# Designing a minibinder against UPF0179 protein DRJ33_06715

Target, UPF0179 protein DRJ33_06715 from a Candidatus Verstraetearchaeota archaeon (possibly a single domain of it): MTPMAKKVLTLIGVRQARVGYKFVFERLLPECKLCDLYQVCMESLEPGRVYVVIGVRDIFHSCPIHEKGVRVVEVQEAEVEATVKPQFAVEGGIITFNPIKCENANCPYASLCMPIGLRPGDKCKIVKVGERIKGSPCGLSLVRVLLQKV

Starting binder, 90 residues: GASEDDKALIGGEGELYRIVMEMKAQESEAEAADIYEERILKRFPKLSDPIAPALFIMVLRVIRAPEEEAKREFERGMERLREILRRLMQ

Here is the predicted structure of the unmutated complex.
Amino acid sequence: MTPMAKKVLTLIGVRQARVGYKFVFERLLPECKLCDLYQVCMESLEPGRVYVVIGVRDIFHSCPIHEKGVRVVEVQEAEVEATVKPQFAVEGGIITFNPIKCENANCPYASLCMPIGLRPGDKCKIVKVGERIKGSPCGLSLVRVLLQKV
Amino acid sequence: GASEDDKALIGGEGELYRIVMEMKAQESEAEAADIYEERILKRFPKLSDPIAPALFIMVLRVIRAPEEEAKREFERGMERLREILRRLMQ
């Protein structure tokens, strides 16, 4: 069995229910408790992760939070761009994510070394190996990769 | 008001349980949703506004529950659905 991102159902507003829509899930807001359906659907999502809509269902519900209603979608955690050391940059490989510590706070690659949506210890598949980063302010030799948490 | 589909859905509890457990057995919730659309929504296209979301809540709770809790979650959901139906019929 090949490690794959977990596909779950959730609800989003009808206007956002399209394949490719990405969002960062934050914790439920107090007004979300007014809708048991919305709360139950959102319980499967992990705060701080980035999700992408990979499928849209013809299942609609009214919801006091969303005046136009909500639509059932399939989501999974999105692929995340990051950096790794060259010895780990193998397409199809499984790595344990460790953010690259950088003392240069204004590094132009900071968002790749400490990307939104991943945490230390996450198991990730390297989906794609990209370009090498040369001349980074930290002096490290790094490779741009696309990671999928598994 | 209660619809005829509300009554038929709830009156067919045994078959509904088998469908939901088939959904639970799927490799993903996406595959479970295929069964939901084909075997529930097509059979019961006119579920009332309060029944439809309560049914979906029960289904999600059952398919996400540990195997040993699935029947209990189903029974809780059916109790809720029967309560809603009872109020709609008053």

The target site combined strand residues, including Val8, Leu9, Arg57, Ile59, His61 and Glu74, with a helical patch of Leu37, Gln39 and Val40 and nearby loops. Binder helix 3 lay along the strands, while helix 4 reached the helical patch.

All structures and outcomes here were predicted computationally, and none has been verified by experiment. Each trial made one binder mutation in the incumbent, the best design up to that point, and was judged against it.

## Trial 1: Ala30Leu

Changing alanine 30 to leucine, in helix 3, was predicted to be helpful. Alanine had touched target Glu74 and hydrogen bonded through its backbone to target Arg57. Leucine kept both interactions and also reached target Lys7, probably covering the nonpolar stems of these charged side chains. This design became the incumbent.

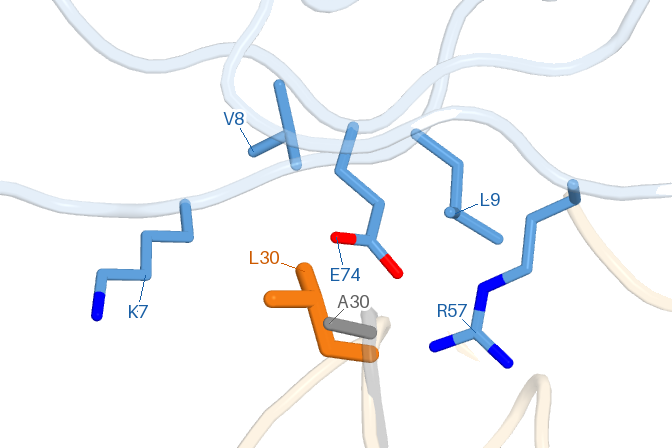
Ala30Leu, with the old side chain gray, the new one orange, and target Lys7, Val8, Leu9, Arg57 and Glu74 blue. Throughout, dashed lines are the polar contacts of just the one model drawn; only those that persist from model to model count as bonds in the text.

## Trial 2: Arg64Lys

Predicted affinity fell sharply when arginine 64 in helix 4 was changed to lysine. Arginine had hydrogen bonded to the backbone of target Leu9 and Val40. Lysine kept the Leu9 bond but traded Val40 for target Ser44, while binder Glu37 and Leu41 left target Ile59. The charge was unchanged, so arginine's longer reach and broad guanidinium group probably mattered.

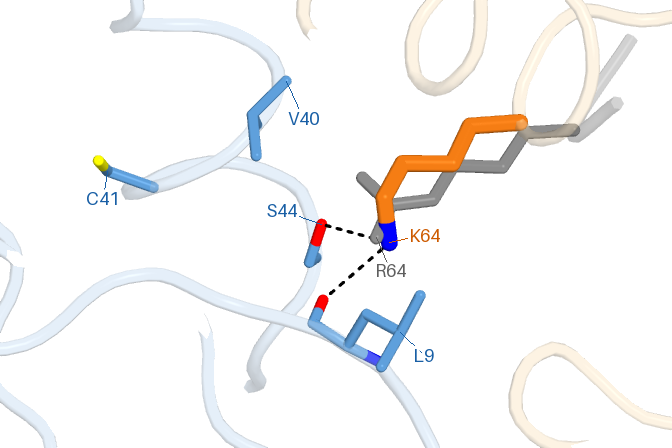
Arg64Lys beside target Leu9, Val40, Cys41 and Ser44.

## Trial 3: Leu60Ala

Mutating leucine 60 to alanine, in helix 4, gave a large predicted loss. Leucine had rested against target Val40, which alanine only grazed. Binder Glu29 and Ala33 also lost contact with target Val8 and Leu9, respectively. The smaller side chain likely left a hydrophobic gap that loosened the neighbouring helix too.

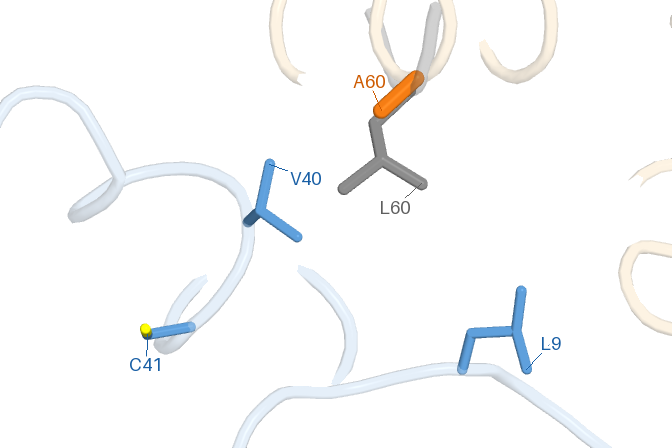
Leu60Ala near target Leu9, Val40 and Cys41.

## Trial 4: Leu60Tyr

The mutation of leucine 60 to tyrosine was predicted to be very harmful. Tyrosine still met target Val40 and extended to target Gln39, but binder Arg64 lost its hydrogen bond to the target's Leu9 backbone, and binder Ala33 lost Leu9 as well. The rigid ring seems to have been too bulky for a space that suited leucine.

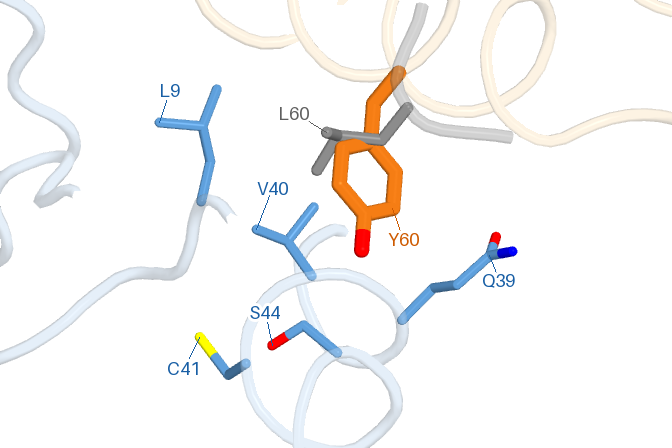
Leu60Tyr among target Leu9, Gln39, Val40, Cys41 and Ser44.

## Trial 5: Glu37Arg

Switching glutamate 37 to arginine, in helix 3, produced a steep drop in predicted affinity. Glutamate had formed a salt bridge with target Arg57 and lain against target Ile59. The mutant complex could not be modelled with confidence, so its contacts are uncertain. Placing a positive charge opposite Arg57 plausibly turned attraction into repulsion.

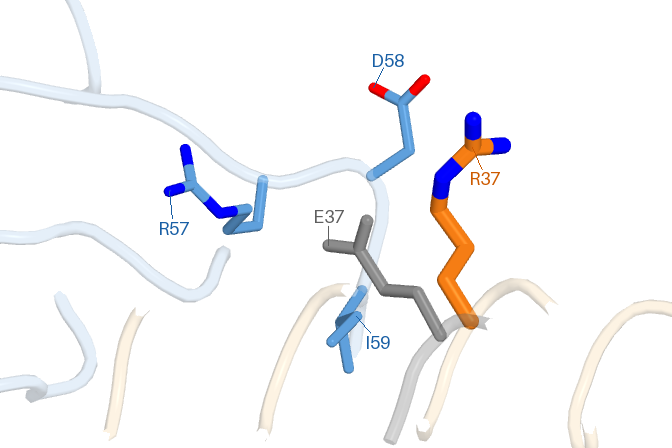
Glu37Arg with target Arg57, Asp58 and Ile59.

## Trial 6: Ala33Trp

A large predicted loss followed the change of alanine 33 to tryptophan in helix 3. Like alanine, tryptophan touched target Leu9 and Arg57. However, binder Glu29 lost its contacts with target Val8 and Leu9, including the backbone hydrogen bond, and binder Glu37 came close to the like-charged target Asp58. The large indole probably wedged the helix out of position.

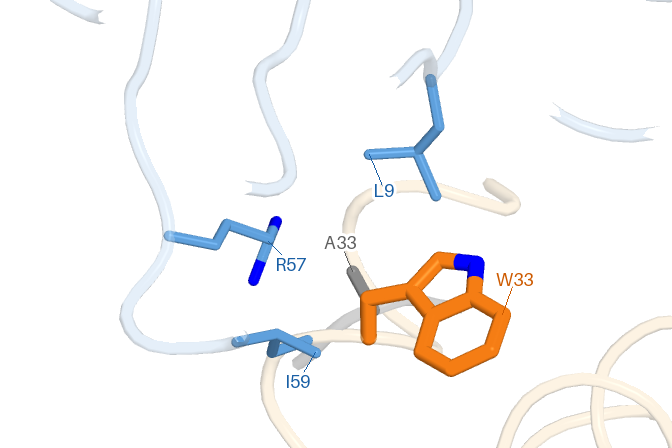
Ala33Trp facing target Leu9, Arg57 and Ile59.

## Trial 7: Pro53Ala

Predicted affinity rose with the mutation of proline 53 to alanine in helix 4. Proline had sat against target His61, whereas alanine only brushed His61 and target Leu37. Binder Phe56 gained contact with target Cys41. The contacts explain little here, though restoring a backbone NH may have let the helix settle better. This design became the incumbent, carrying Leu30 and Ala53.

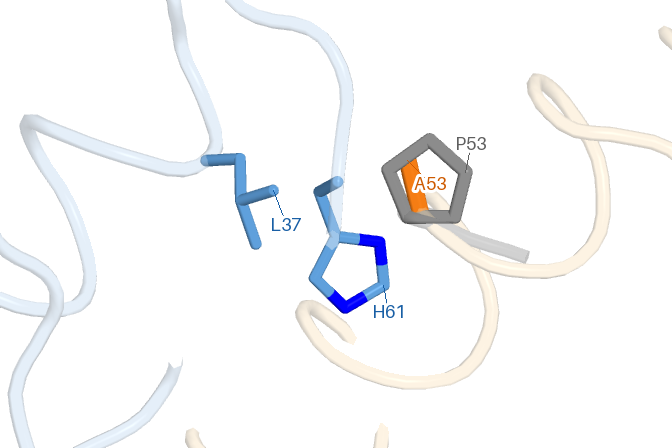
Pro53Ala next to target Leu37 and His61.

## Trial 8: Ala53Ser

Changing the new alanine 53 to serine was predicted to be harmful. Serine pressed closer to target Leu37 and hydrogen bonded to target His61, while binder Phe56 shifted from target Leu37 and Cys41 toward Leu11. The added bond may not have repaid the cost of putting a hydroxyl beside a leucine, or serine's weaker preference for helices.

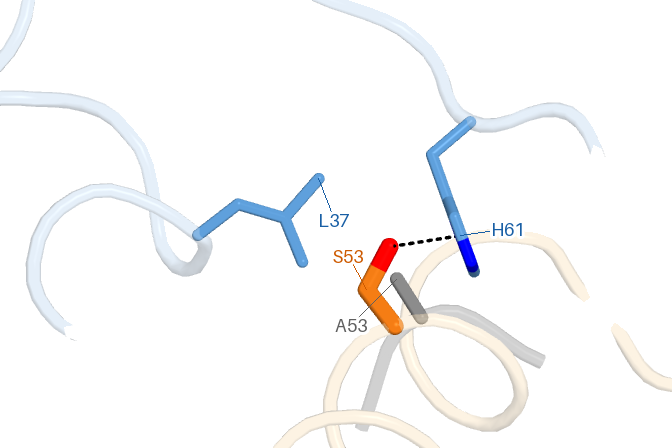
Ala53Ser next to target Leu37 and His61.

## Trial 9: Ile57Ser

Mutating isoleucine 57 to serine, in helix 4, brought a predicted gain. Isoleucine had leaned on target Asp36 and Leu37; serine instead hydrogen bonded to the Asp36 backbone. Binder Ala53 and Ala54 now met target Leu37 and Asp36, respectively, and binder Asp49 bonded to target Ser62.

A small polar residue apparently let this end of the helix approach more closely. Binder Phe56 again left target Leu37 and Cys41, so that shift alone was unlikely to explain trial 8. Ser57 joined Leu30 and Ala53 in the new incumbent.

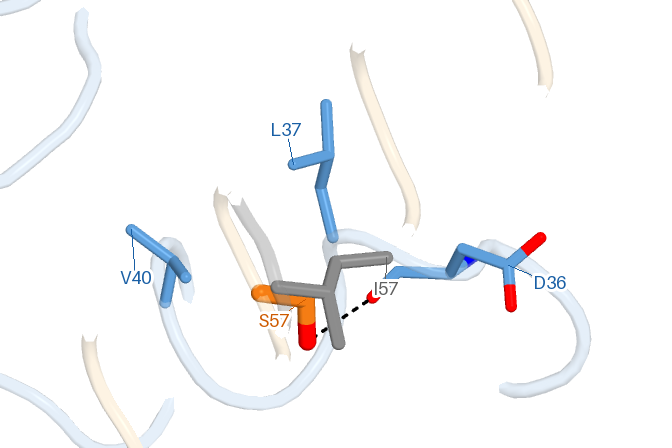
Ile57Ser beside target Asp36, Leu37 and Val40.

## Trial 10: Leu41Pro

The change of leucine 41 to proline, in helix 3, was predicted to be harmless but no improvement, and the incumbent stayed. Leucine had touched target Ile59, while proline made no lasting target contact. That interaction seemed dispensable, perhaps because binder Tyr36 and Glu37 also covered Ile59.

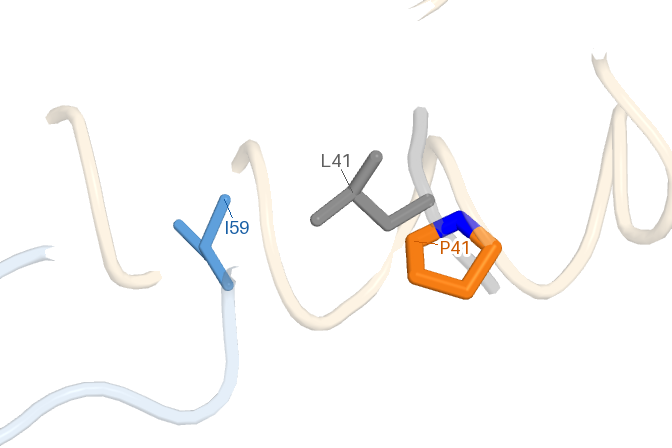
Leu41Pro near target Ile59.

## Trial 11: Arg61His

Predicted affinity held steady when arginine 61 in helix 4 was mutated to histidine. In the incumbent, this arginine lay against target Gln39. Histidine kept that contact and added a hydrogen bond to it, although binder Asp49 lost its bond to target Ser62. A full positive charge appeared unnecessary beside the neutral glutamine. Arginine was retained.

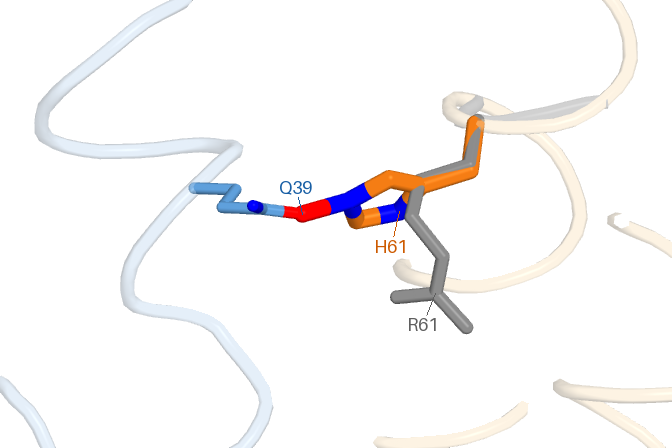
Binder Arg61His with target Gln39.

## Trial 12: Asp49Met

Mutating aspartate 49 to methionine, in helix 4, made no appreciable predicted difference, and the incumbent stood. Aspartate's hydrogen bond to target Ser62 gave way to a glancing contact. The bond was probably worth little, as is common where water can satisfy both partners.

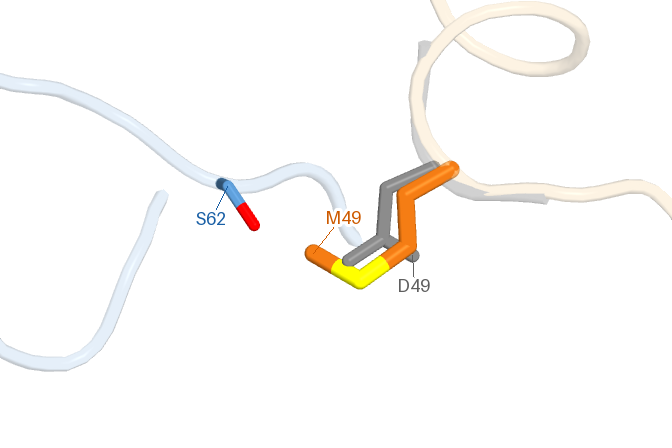
Asp49Met with target Ser62.

## Trial 13: Asp34Thr

Changing aspartate 34 to threonine, in helix 3, was predicted to be neutral and was not carried forward. A hydrogen bond to target Arg57 replaced the salt bridge to it. An uncharged polar partner seemed sufficient here, possibly because binder Glu37 still supplied a negative charge.

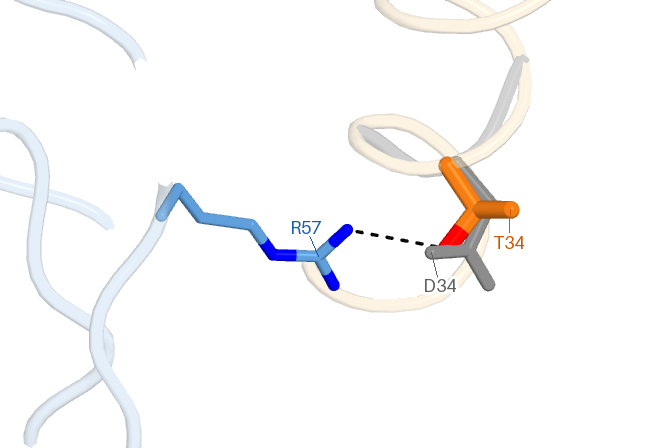
Asp34Thr with target Arg57.

## Trial 14: Glu37Arg

The mutation of glutamate 37 to arginine, repeated in the current incumbent, again caused a large predicted loss. Arginine lay against target Asp58, giving up glutamate's salt bridge to target Arg57 and its contact with Ile59. Binder Ala33 also came away from target Leu9 and Arg57. As in trial 5, charge repulsion was the likely cause, and the nearby aspartate did not compensate.

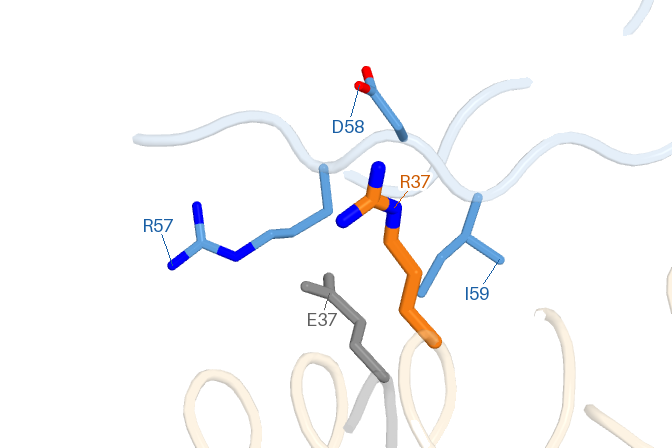
Glu37Arg with target Arg57, Asp58 and Ile59.

## Trial 15: Arg61Thr

Changing arginine 61 to threonine left predicted affinity about level, so arginine stayed. Threonine hydrogen bonded to target Gln39, which arginine had simply rested against. Together with the histidine result, this suggested that the position accepted polar side chains of quite different sizes.

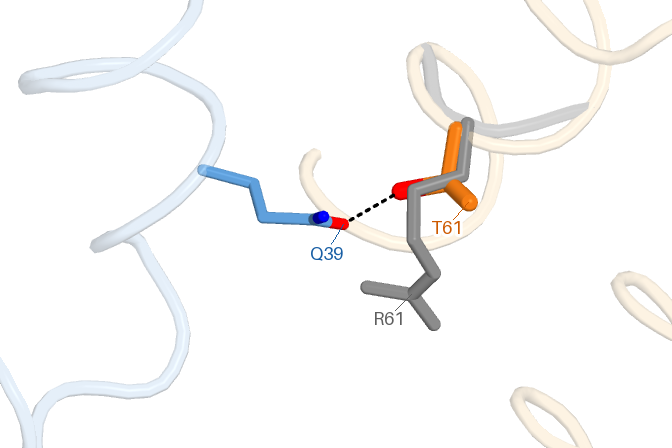
Binder Arg61Thr with target Gln39.

## Trial 16: Glu29Thr

Mutating glutamate 29 to threonine, in helix 3, was predicted to be strongly harmful. Glutamate had lain along target Val8 and Leu9 and hydrogen bonded to the Leu9 backbone. Threonine still touched Leu9 but bonded to target Glu74 instead, and binder Leu30 lost its interactions with target Lys7 and Arg57. Threonine was probably too short to anchor the helix to the strand.

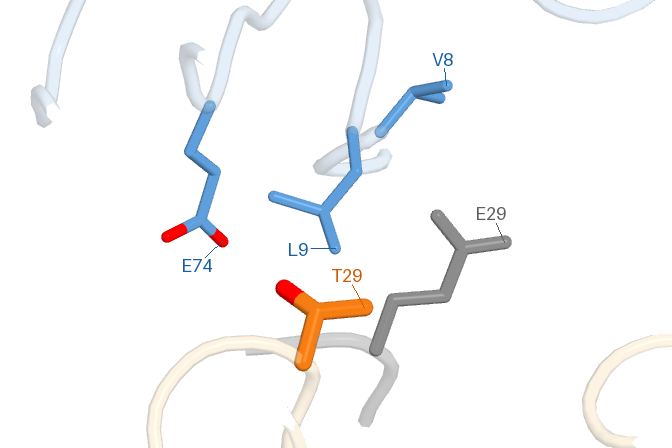
Glu29Thr near target Val8, Leu9 and Glu74.

## Trial 17: Ala33Ile

The change of alanine 33 to isoleucine was predicted to be harmless, without displacing the incumbent. Isoleucine kept alanine's contacts with target Leu9 and Arg57 and also reached target Ile59. The space apparently admitted a medium aliphatic side chain, unlike the tryptophan tried earlier, but filling it brought no net benefit.

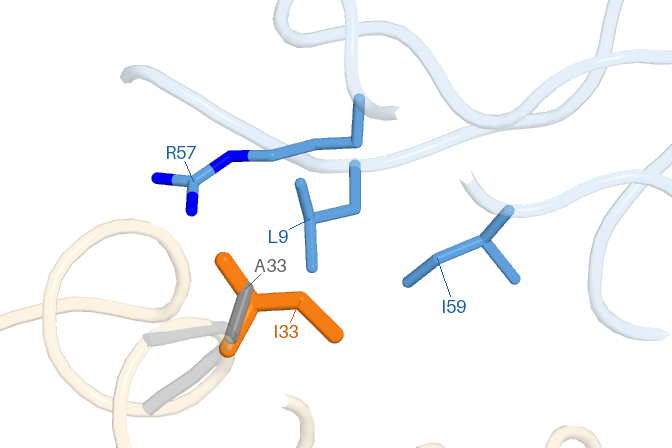
Ala33Ile facing target Leu9, Arg57 and Ile59.

## Trial 18: Leu60Ile

Predicted affinity was essentially unchanged by mutating leucine 60 to isoleucine, and leucine was kept. Both sat against target Val40. Given the losses with alanine and tyrosine, aliphatic volume seemed to matter more here than the exact branching.

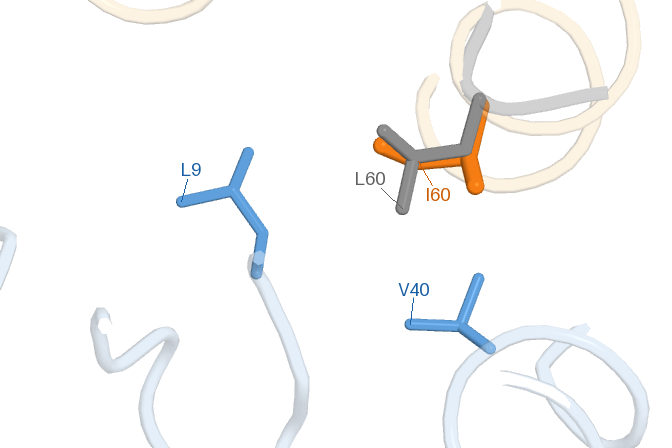
Leu60Ile near target Leu9 and Val40.

## Trial 19: Ala52Ser

Changing alanine 52 to serine, in helix 4, had no notable predicted effect, and the incumbent remained. Each residue only skimmed target His61, so the added hydroxyl probably had little to engage.

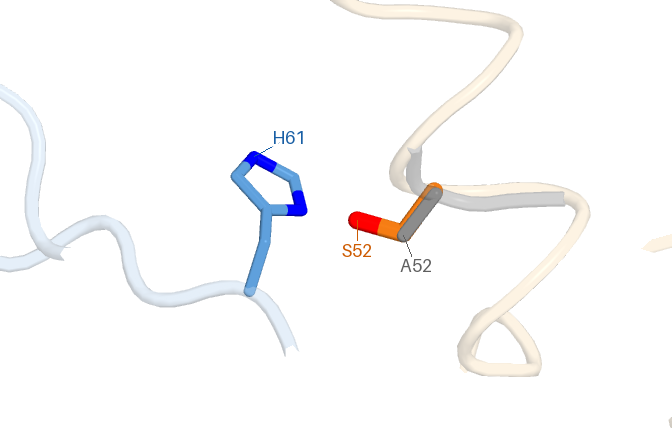
Ala52Ser near target His61.

## The resulting design

The best design was the one from trial 9, carrying Ala30Leu, Pro53Ala and Ile57Ser. It was predicted to bind far better than the starting binder, with a confidently modelled interface.

Final binder: GASEDDKALIGGEGELYRIVMEMKAQESELEAADIYEERILKRFPKLSDPIAAALFSMVLRVIRAPEEEAKREFERGMERLREILRRLMQ

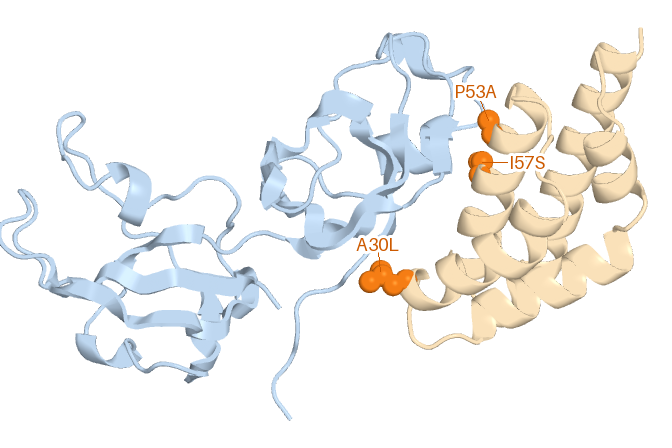
The whole final complex, with the target pale blue, the binder pale orange and the side chains that differ from the start as orange spheres.

## What the target wants from a binder

On helix 3, the predictions favored Glu29 bonding to the target's Leu9 backbone, Leu30 reaching target Lys7 and Glu74, and an acidic residue at 37 opposite target Arg57. Position 33 suited alanine or isoleucine.

On helix 4, they favored alanine at 53, a small hydrogen-bonding serine at 57 beside target Asp36, leucine or isoleucine at 60 against target Val40, and arginine at 64. Binder Phe56 lay among target Leu11, Val40, His61 and Val72, and binder Arg80 formed a salt bridge with target Asp36, but neither was tested. Binder positions 34, 41, 49, 52 and 61 tolerated the substitutions tried.

The predictions argued most strongly against shortening Glu29 or Arg64, reversing the charge at 37, placing large aromatics at 33 or 60, and shrinking 60 to alanine. Proline and serine at 53 were also less favored than alanine.